# Fitting a minibinder to a Marinomonas RES domain protein

A tryptophan sits on one of the helices of this RES domain protein from Marinomonas, with a glutamate next to it and a loop phenylalanine nearby. That mixture of aromatic and acidic side chains is the site for a helical minibinder of 93 residues. All structures and outcomes here are computed rather than measured, and real binding may differ.

Target sequence: MKLFRLCRTEFADTAFDGYGARTYGGRWNPKGSSCVYLGESKSVCLLETVVHLHDASALDQFAMLSIEVPDDLILKFPEDALPKSWQAYPAPQELADLGAEWLDSQASLILLVPSVISGDYCALLNPNHPRCKEFTSLAQREAFRIDQRLVQKV

Starting binder sequence: MSIEEKLAKIHDLMKDSGVGEFFGMPNDDGPLPKILAKGPSILSKLSILILKNMKGNSESALKYSKNLSEKQKENLEKIKKLLEEVIEEAEKQ

The predicted pose of the binder on its target:
């Protein structure tokens, strides 16, 4: 499976270390746990990033990266197994607890989880998984362009 | 047998024949000891997902692997059956 990460160009060399998520926490990881957030497509990555940007023109400072992960290192968490409030904002603590359990288990390199924004899937990557560097060391820079309509106001 | 006893048996079968490689664990115990540490009460939805994935791995190894010893094949079939039982029992709780 090909998975994508959008990060600031200046930090592309550390895109898979999980520092940001470990420092600040995320929807699916507690503060103190290293985790990396990927998307199943370039579009998912853009949507997940744009909703947190004050100005979408900042996307010209970002790089799109891709990795290829074999299916035997991927788990998919079914939406019907999530708590009823999983789409809530702020996120229920149960989501971060699930992510911590998965990170500790090392059962897979990737956990696919639903996106509250797009309805597609996001991917969590465990940077501490024994096989992580085998795939992240082969990361590719992807070409992408920002349509000017993303930065225009009506 | 209890869920805990079945999980312990699965772990022993993996170590006995070296079939751990089919579960991504050629050199360690993988996620199974961590599932056991949660106790016999209620398996989390993530633990059930992990066990289902392990069952799928056992099925794929039995179907597609060319070089299984008699002992490896026997242990994989026992692991598959115990995983089926654990998953069924856990989903009833």
């Amino acid at each position: 499976m090909k998975l994508f990460r959008l990060c600031r160009t200046e930090f592309a060399d550390t895109a898979f270390d999980g520092y940001g998520a470990r420092t600040y926490g995320g929807r699916w990881n507690p503060k103190g746990s290293s985790c990396v957030y990927l998307g199943e497509s370039k579009s998912v990555c853009l949507l997940e990033t744009v909703v947190h940007l004050h100005d979408a023109s900042a996307l010209d400072q970002f790089a799109m990266l891709s990795i290829e992960v074999p299916d035997d290192l991927i788990l998919k968490f079914p939406e019907d197994a999530l708590p009823k409030s999983w789409q809530a904002y702020p996120a229920p603590q149960e989501l971060a607890d699930l992510g911590a359990e998965w990170l500790d288990s090392q059962a897979s390199l990737i956990l696919l989880v639903p996106s509250v924004i797009s309805g597609d899937y996001c991917a969590l990557l465990n940077p501490n998984h024994p096989r992580c560097k085998e795939f992240t060391s082969l990361a590719q820079r992807e070409a992408f362009r920002i349509d000017q309509r993303l930065v225009q106001k009506v | 047998m209890s869920i805990e006893e079945k999980l312990a048996k699965i772990h022993d079968l993996m170590k006995d024949s070296g079939v751990g490689e089919f579960f991504g664990m050629p050199n360690d115990d993988g996620p199974l000891p961590k599932i056991l540490a949660k106790g016999p009460s209620i398996l989390s939805k993530l633990s059930i997902l992990i066990l289902k994935n392990m069952k799928g791995n056992s099925e794929s190894a039995l179907k597609y692997s060319k070089n299984l010893s008699e002992k490896q094949k026997e242990n994989l079939e026992k692991i598959k059956k115990l995983l089926e039982e654990v998953i069924e029992e856990a989903e009833k709780q």

The binder lays its fourth helix across the site. Its Leu46 rests against the target's Phe77, Glu101 and Trp102, and its Leu49 against the target's Lys76 and Phe77. Along the same helix, Lys45, Ile50 and Asn53 meet the target's Ala81, Ala107 and Leu75, respectively.

From binder helix 3, Pro31 touches the target's Ala107, Lys34 hydrogen bonds to the target backbone at Asp104, and Lys38 forms a salt bridge with the target's Glu101. This design is the first running best.

## 1. L46F/L49E

Following L46F/L49E, the complex is predicted to be far less stable. The binder can no longer be placed reliably. Both of its leucines lay against the target's Phe77, so a rigid ring at 46 may crowd that surface, while a carboxylate at 49 would cover it poorly. Either could be responsible, and neither is kept.

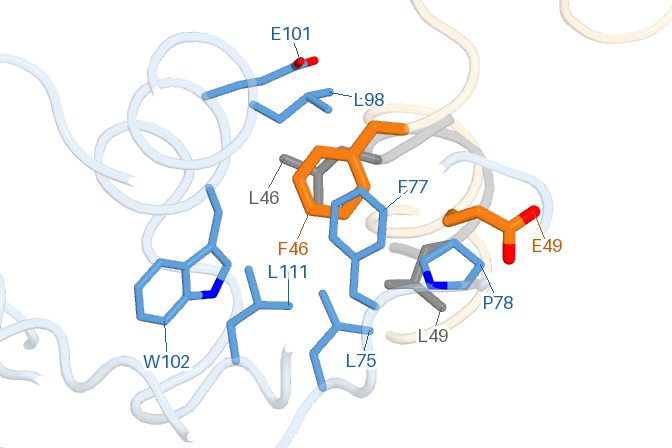
L46F/L49E near the target's Phe77, Glu101 and Trp102, with old side chains in gray, new ones in orange and target residues in blue. The close-ups each come from a single predicted structure, whose polar contacts are dashed; the discussion ignores those that don't recur across predictions.

## 2. G20Y/N53F

With G20Y/N53F in place, the model engages the target better than with the running best. Binder position 20, in helix 2, makes no lasting contact as glycine or tyrosine. At 53, asparagine met only the target's Leu75, whereas phenylalanine also spreads over Asp72, Leu73, Ile74 and Ser108. The binder's Asn57 gains a hydrogen bond to the target's Asp72 backbone, and its Pro26 reaches the target's Gln106.

The broad ring lying along the target's strand is the likelier cause, though the replacements are not separated. Both are carried forward.

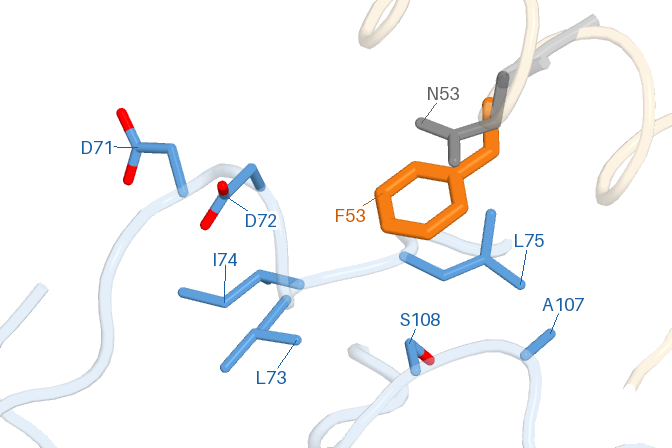
N53F beside the target's Asp72, Leu73, Ile74, Leu75 and Ser108.

## 3. P26I/P31S

For P26I/P31S, predicted binding decreases. In a binder loop, Ile26 keeps the proline's contact with the target's Pro130 but trades Gln106 for Arg131, while Ser31 lets go of the target's Ala107. The binder shifts, losing the hydrogen bond from its Lys34 and the salt bridge from its Lys38. Proline restricts the backbone, so one or both may have been holding helix 3 in position. The prolines stay.

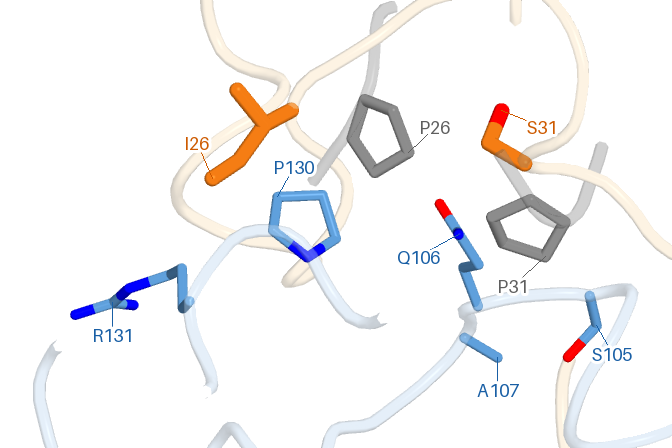
P26I/P31S with the target's Gln106, Ala107, Pro130 and Arg131.

## 4. L46E/I50M

L46E/I50M is expected to make the design bind far worse. No dependable arrangement of the chains emerges. The binder's Glu46 would bring a negative charge among the target's aromatic rings and next to its Glu101, which seems the likelier problem. A longer side chain at binder position 50 might also fit badly against the target's Ala107. Both are dropped.

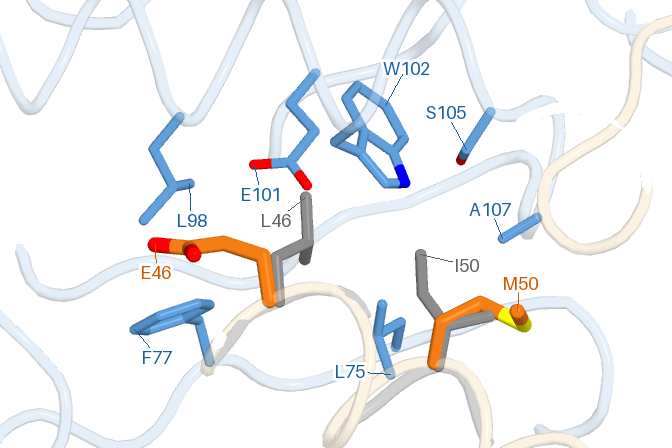
L46E/I50M laid onto the earlier design's pose, near the target's Phe77, Glu101, Trp102 and Ala107.

## 5. L46F/F53P

The model says L46F/F53P greatly weakens the interface. The binder's position becomes uncertain. Proline at 53 removes the ring that covered the target from Asp72 to Leu75 and, lacking a backbone amide hydrogen, may distort helix 4. That could suffice, so we learn little about the binder's Phe46. The running best stands.

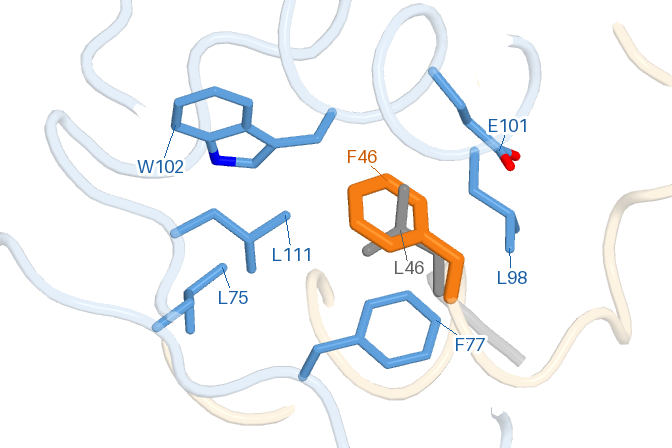
L46F among the target's Phe77, Leu98, Glu101 and Trp102.

## 6. M25E/L46F

Following M25E/L46F, the computed complex is much less stable. Again there is no trustworthy placement. The binder's loop residue Met25 touched the target's Ala107, a poor partner for glutamate. Phenylalanine at binder position 46 has now fared badly with three different companions, which casts suspicion on the ring without isolating it. The pair is discarded.

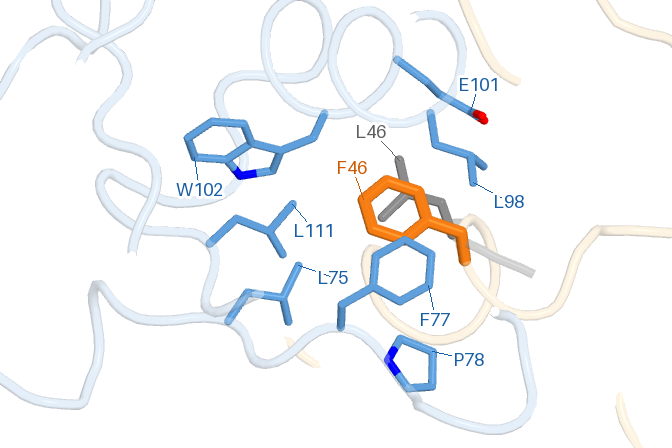
L46F with the target's Phe77, Pro78, Leu98 and Trp102.

## 7. S41E/L49K

With S41E/L49K in place, predicted engagement is far worse than for the running best. The binder's Ser41 had no regular partner, whereas its Leu49 lay on the target's Leu75, Phe77 and Pro78. Lysine would put a charge on that nonpolar patch, a plausible cost, although the variant is too uncertainly docked to show it. Neither replacement survives.

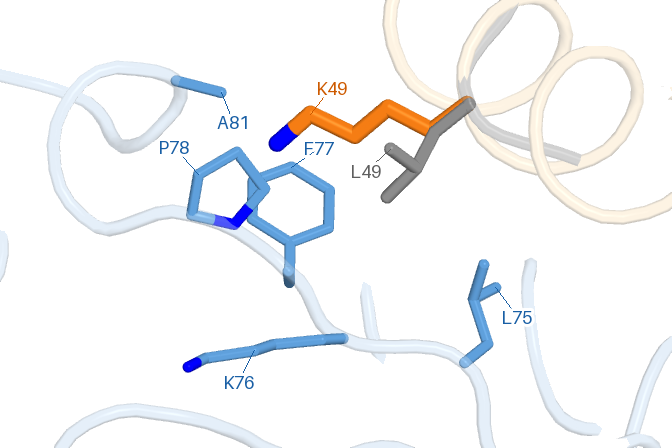
L49K superimposed on the earlier design's pose, beside the target's Leu75, Phe77 and Pro78.

## 8. L49I

For L49I, computed binding increases. Isoleucine meets the same target residues as leucine, Leu75, Phe77 and Pro78, so the contacts alone do not explain the gain. Branching closer to the backbone may simply fit this patch more snugly. Ile49 joins the running best.

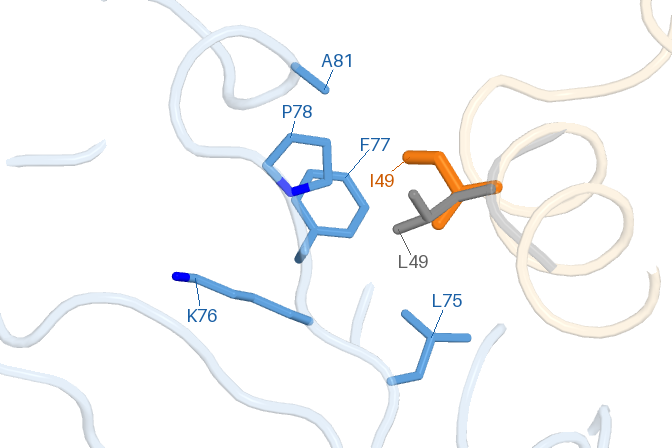
L49I against the target's Leu75, Phe77 and Pro78.

## 9. N57E

N57E is predicted to make the design bind much worse. The binder's Asn57 hydrogen bonded to the target backbone at Asp72, a residue that glutamate only grazes. A turn away, the binder's Phe53 loses the target's Asp72, Leu73 and Ser108. An amide can donate a hydrogen bond where a carboxylate cannot, and repulsion from the aspartate probably helps lift this end of the helix. Asn57 is retained.

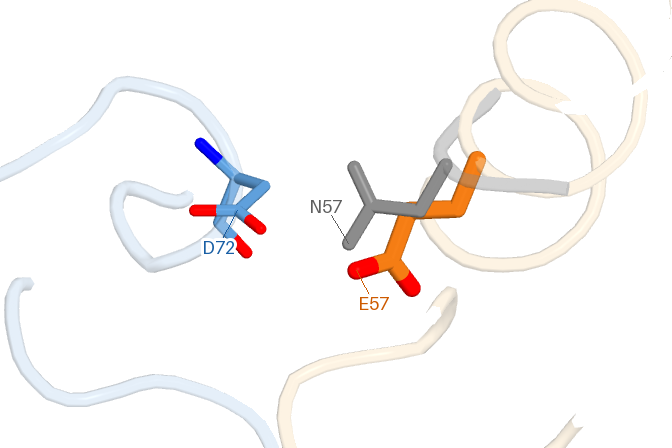
N57E next to the target's Asp72.

## 10. F53E

According to the model, F53E weakens the interface severely. Of the ring's partners on the target, glutamate keeps only Leu75. The binder's Asn57 comes away from the target's Asp72, and its Pro26 from the target's Pro130. A new hydrogen bond from the binder's Lys45 to the target's Ala81 backbone does not compensate. Taken with the previous step, this suggests that binder positions 53 and 57 hold each other in place. Phe53 stays.

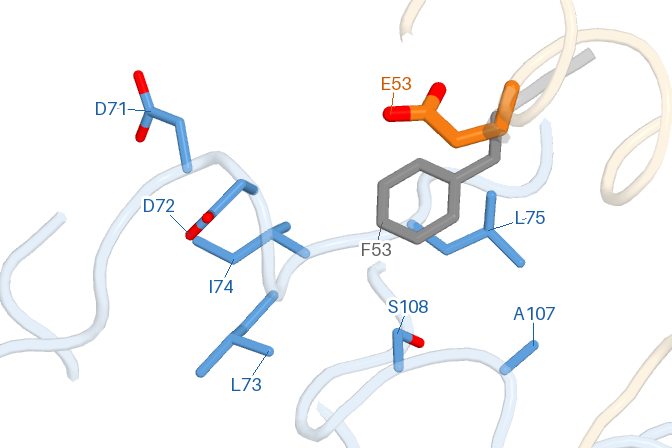
F53E alongside the target's Asp72, Leu73, Ile74 and Leu75.

## 11. K34R/L46M

Following K34R/L46M, the modelled complex is more stable. The binder's Met46 keeps the target's Phe77, Glu101 and Trp102 and also reaches Leu98, perhaps because an unbranched, flexible chain can thread farther in. The binder's Arg34 preserves the hydrogen bond to the target's Asp104 backbone, gives up the salt bridge to that residue, and lies along Ser105 and Gln106.

Meanwhile the binder's Lys45 gains a hydrogen bond to the target's Ala81 backbone and a salt bridge with its Glu94. The credit cannot be divided, and both replacements enter the running best.

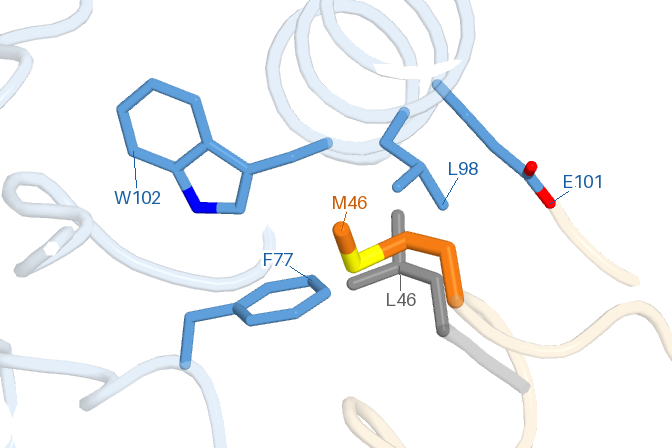
L46M among the target's Phe77, Leu98, Glu101 and Trp102.

## 12. K45T/F53Y

With K45T/F53Y in place, the target is expected to be held less well than by the running best. The binder's Thr45, short and uncharged, loses the lysine's hydrogen bond and salt bridge and hardly reaches the target's Ala81. The binder's Tyr53 adds a hydrogen bond to the target's Asp72 backbone but leaves Leu73, and its Arg34 gains one to the target's Gln106. The lysine's loss may outweigh these gains, though tyrosine could contribute too. Neither is adopted.

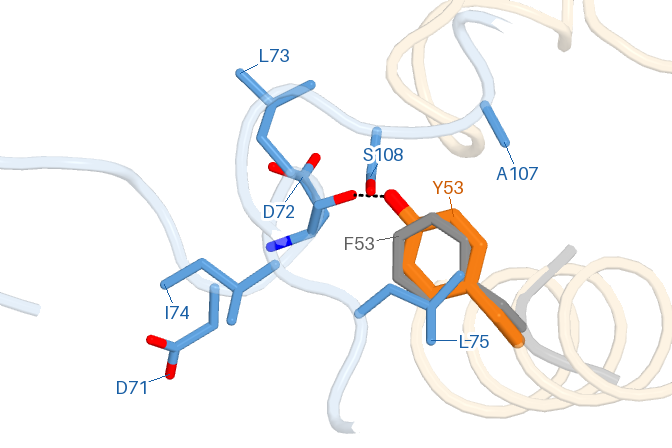
F53Y near the target's Asp72, Leu73, Leu75 and Ser108.

## 13. M46K/I79V

For M46K/I79V, predicted binding falls steeply. The binder finds no convincing seat on the target. Its Ile79, in helix 5, had no stable contact there, though valine could affect the fold. More probably, lysine at 46 offers methionine's reach at the price of burying a charge, which the target's nearby Glu101 apparently cannot offset. The running best is unchanged.

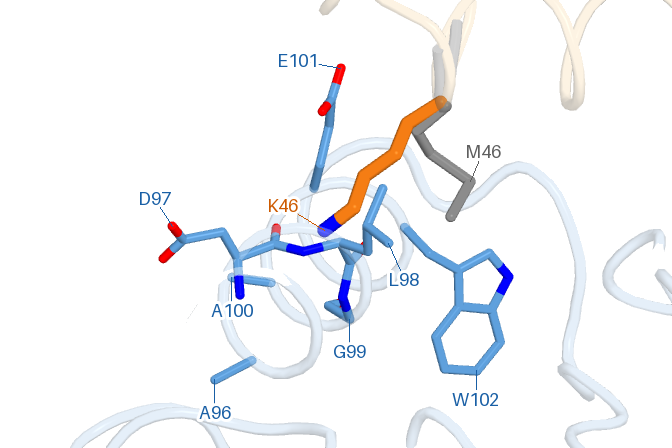
M46K overlaid on the earlier design's pose, with the target's Leu98, Glu101 and Trp102.

## 14. M25A/F53H

M25A/F53H makes the design bind worse in the prediction. The binder's Met25 by now rests on the target's His129 and Pro130, and alanine holds neither. Histidine at binder position 53, smaller and more polar than phenylalanine, retains only the target's Leu75. Each replacement removes nonpolar contact, so both may share the cost, and both are set aside.

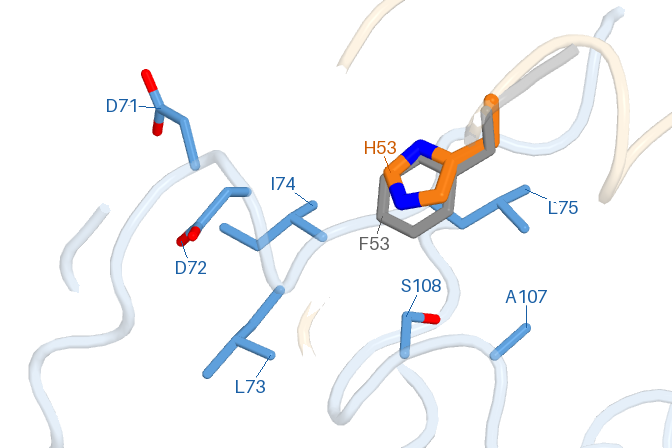
F53H beside the target's Asp72, Ile74, Leu75 and Ser108.

## 15. G30E

The model has G30E weakening the interface. The binder's Gly30 just brushed the target's Ser105, and glutamate finds no consistent partner. Next door, the binder's Pro31 loses the target's Ala107. Glycine permits backbone angles that other residues resist, so the effect may come through the shape of the loop leading into helix 3. Gly30 remains.

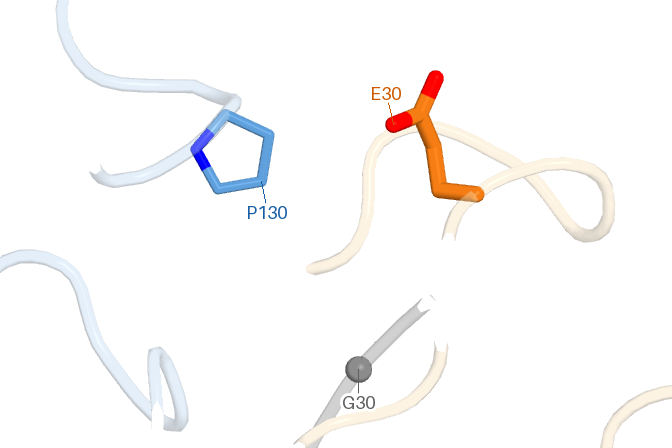
G30E with the old binder laid onto the new pose, and the target's Pro130.

## 16. M46I/I49K

Following M46I/I49K, the complex is computed to be far less stable. The binder's Ile46 picks up the target's Pro78 but loses Trp102, and its Lys49 leaves the target's Phe77. The binder's Lys45 moves its hydrogen bond from the target's Ala81 backbone to that of Asp80 and gives up the Glu94 salt bridge. Poorer coverage of the aromatic rings is a reasonable explanation, with either replacement potentially at fault. Neither is kept.

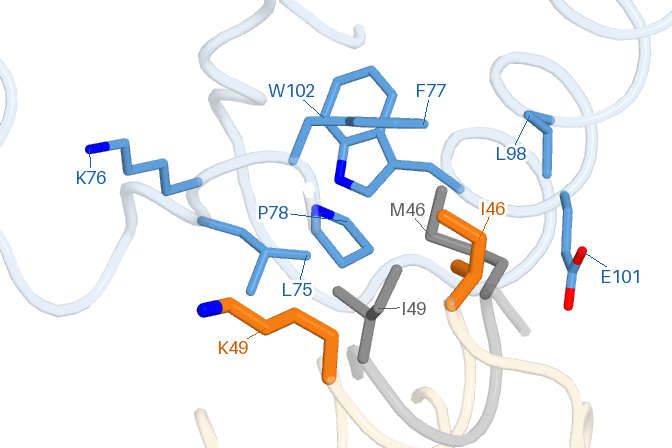
M46I/I49K with the target's Leu75, Phe77, Pro78, Leu98 and Trp102.

## The resulting design

The overall best is the design from step 11, carrying G20Y/K34R/L46M/L49I/N53F. It is predicted to bind far better than the start, and its interface is modelled with confidence.

Final binder sequence: MSIEEKLAKIHDLMKDSGVYEFFGMPNDDGPLPRILAKGPSILSKMSIIILKFMKGNSESALKYSKNLSEKQKENLEKIKKLLEEVIEEAEKQ

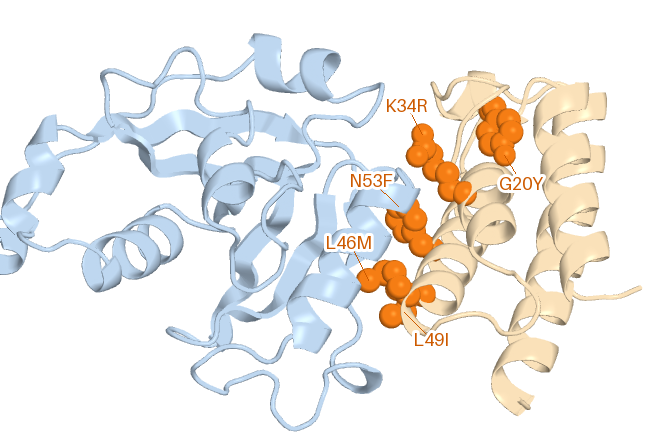
The whole final complex, with the target in pale blue, the binder in pale orange and side chains that differ from the start as orange spheres.

## What this target wants

The predictions favor a nonpolar face on binder helix 4, built on positions 46, 49 and 53. At 46 they favor methionine or leucine against the target's Phe77 and Trp102, with methionine also reaching Leu98. At 49, isoleucine does better than leucine on the target's Leu75, Phe77 and Pro78. At 53, phenylalanine gives the broadest coverage of the target from Asp72 to Leu75.

Around that face, the favored design uses polar side chains to grip the target's backbone: binder Asn57 at target Asp72, binder Arg34 at target Asp104, and binder Lys45 at target Ala81, with a salt bridge to Glu94 besides. The binder's Ser44 and Ser47 hydrogen bond to the target's Glu101. The predictions also lean toward keeping the binder's Met25, Pro26, Gly30 and Pro31 in the stretch leading into helix 3.

The clearest thing to avoid is glutamate at binder position 53 or 57, near the target's Asp72, and to a lesser degree at 30. Charge at 46 or 49, phenylalanine or isoleucine at 46, proline or histidine at 53, and a short side chain at 45 also look unfavorable in the predictions, although that evidence comes only from paired replacements.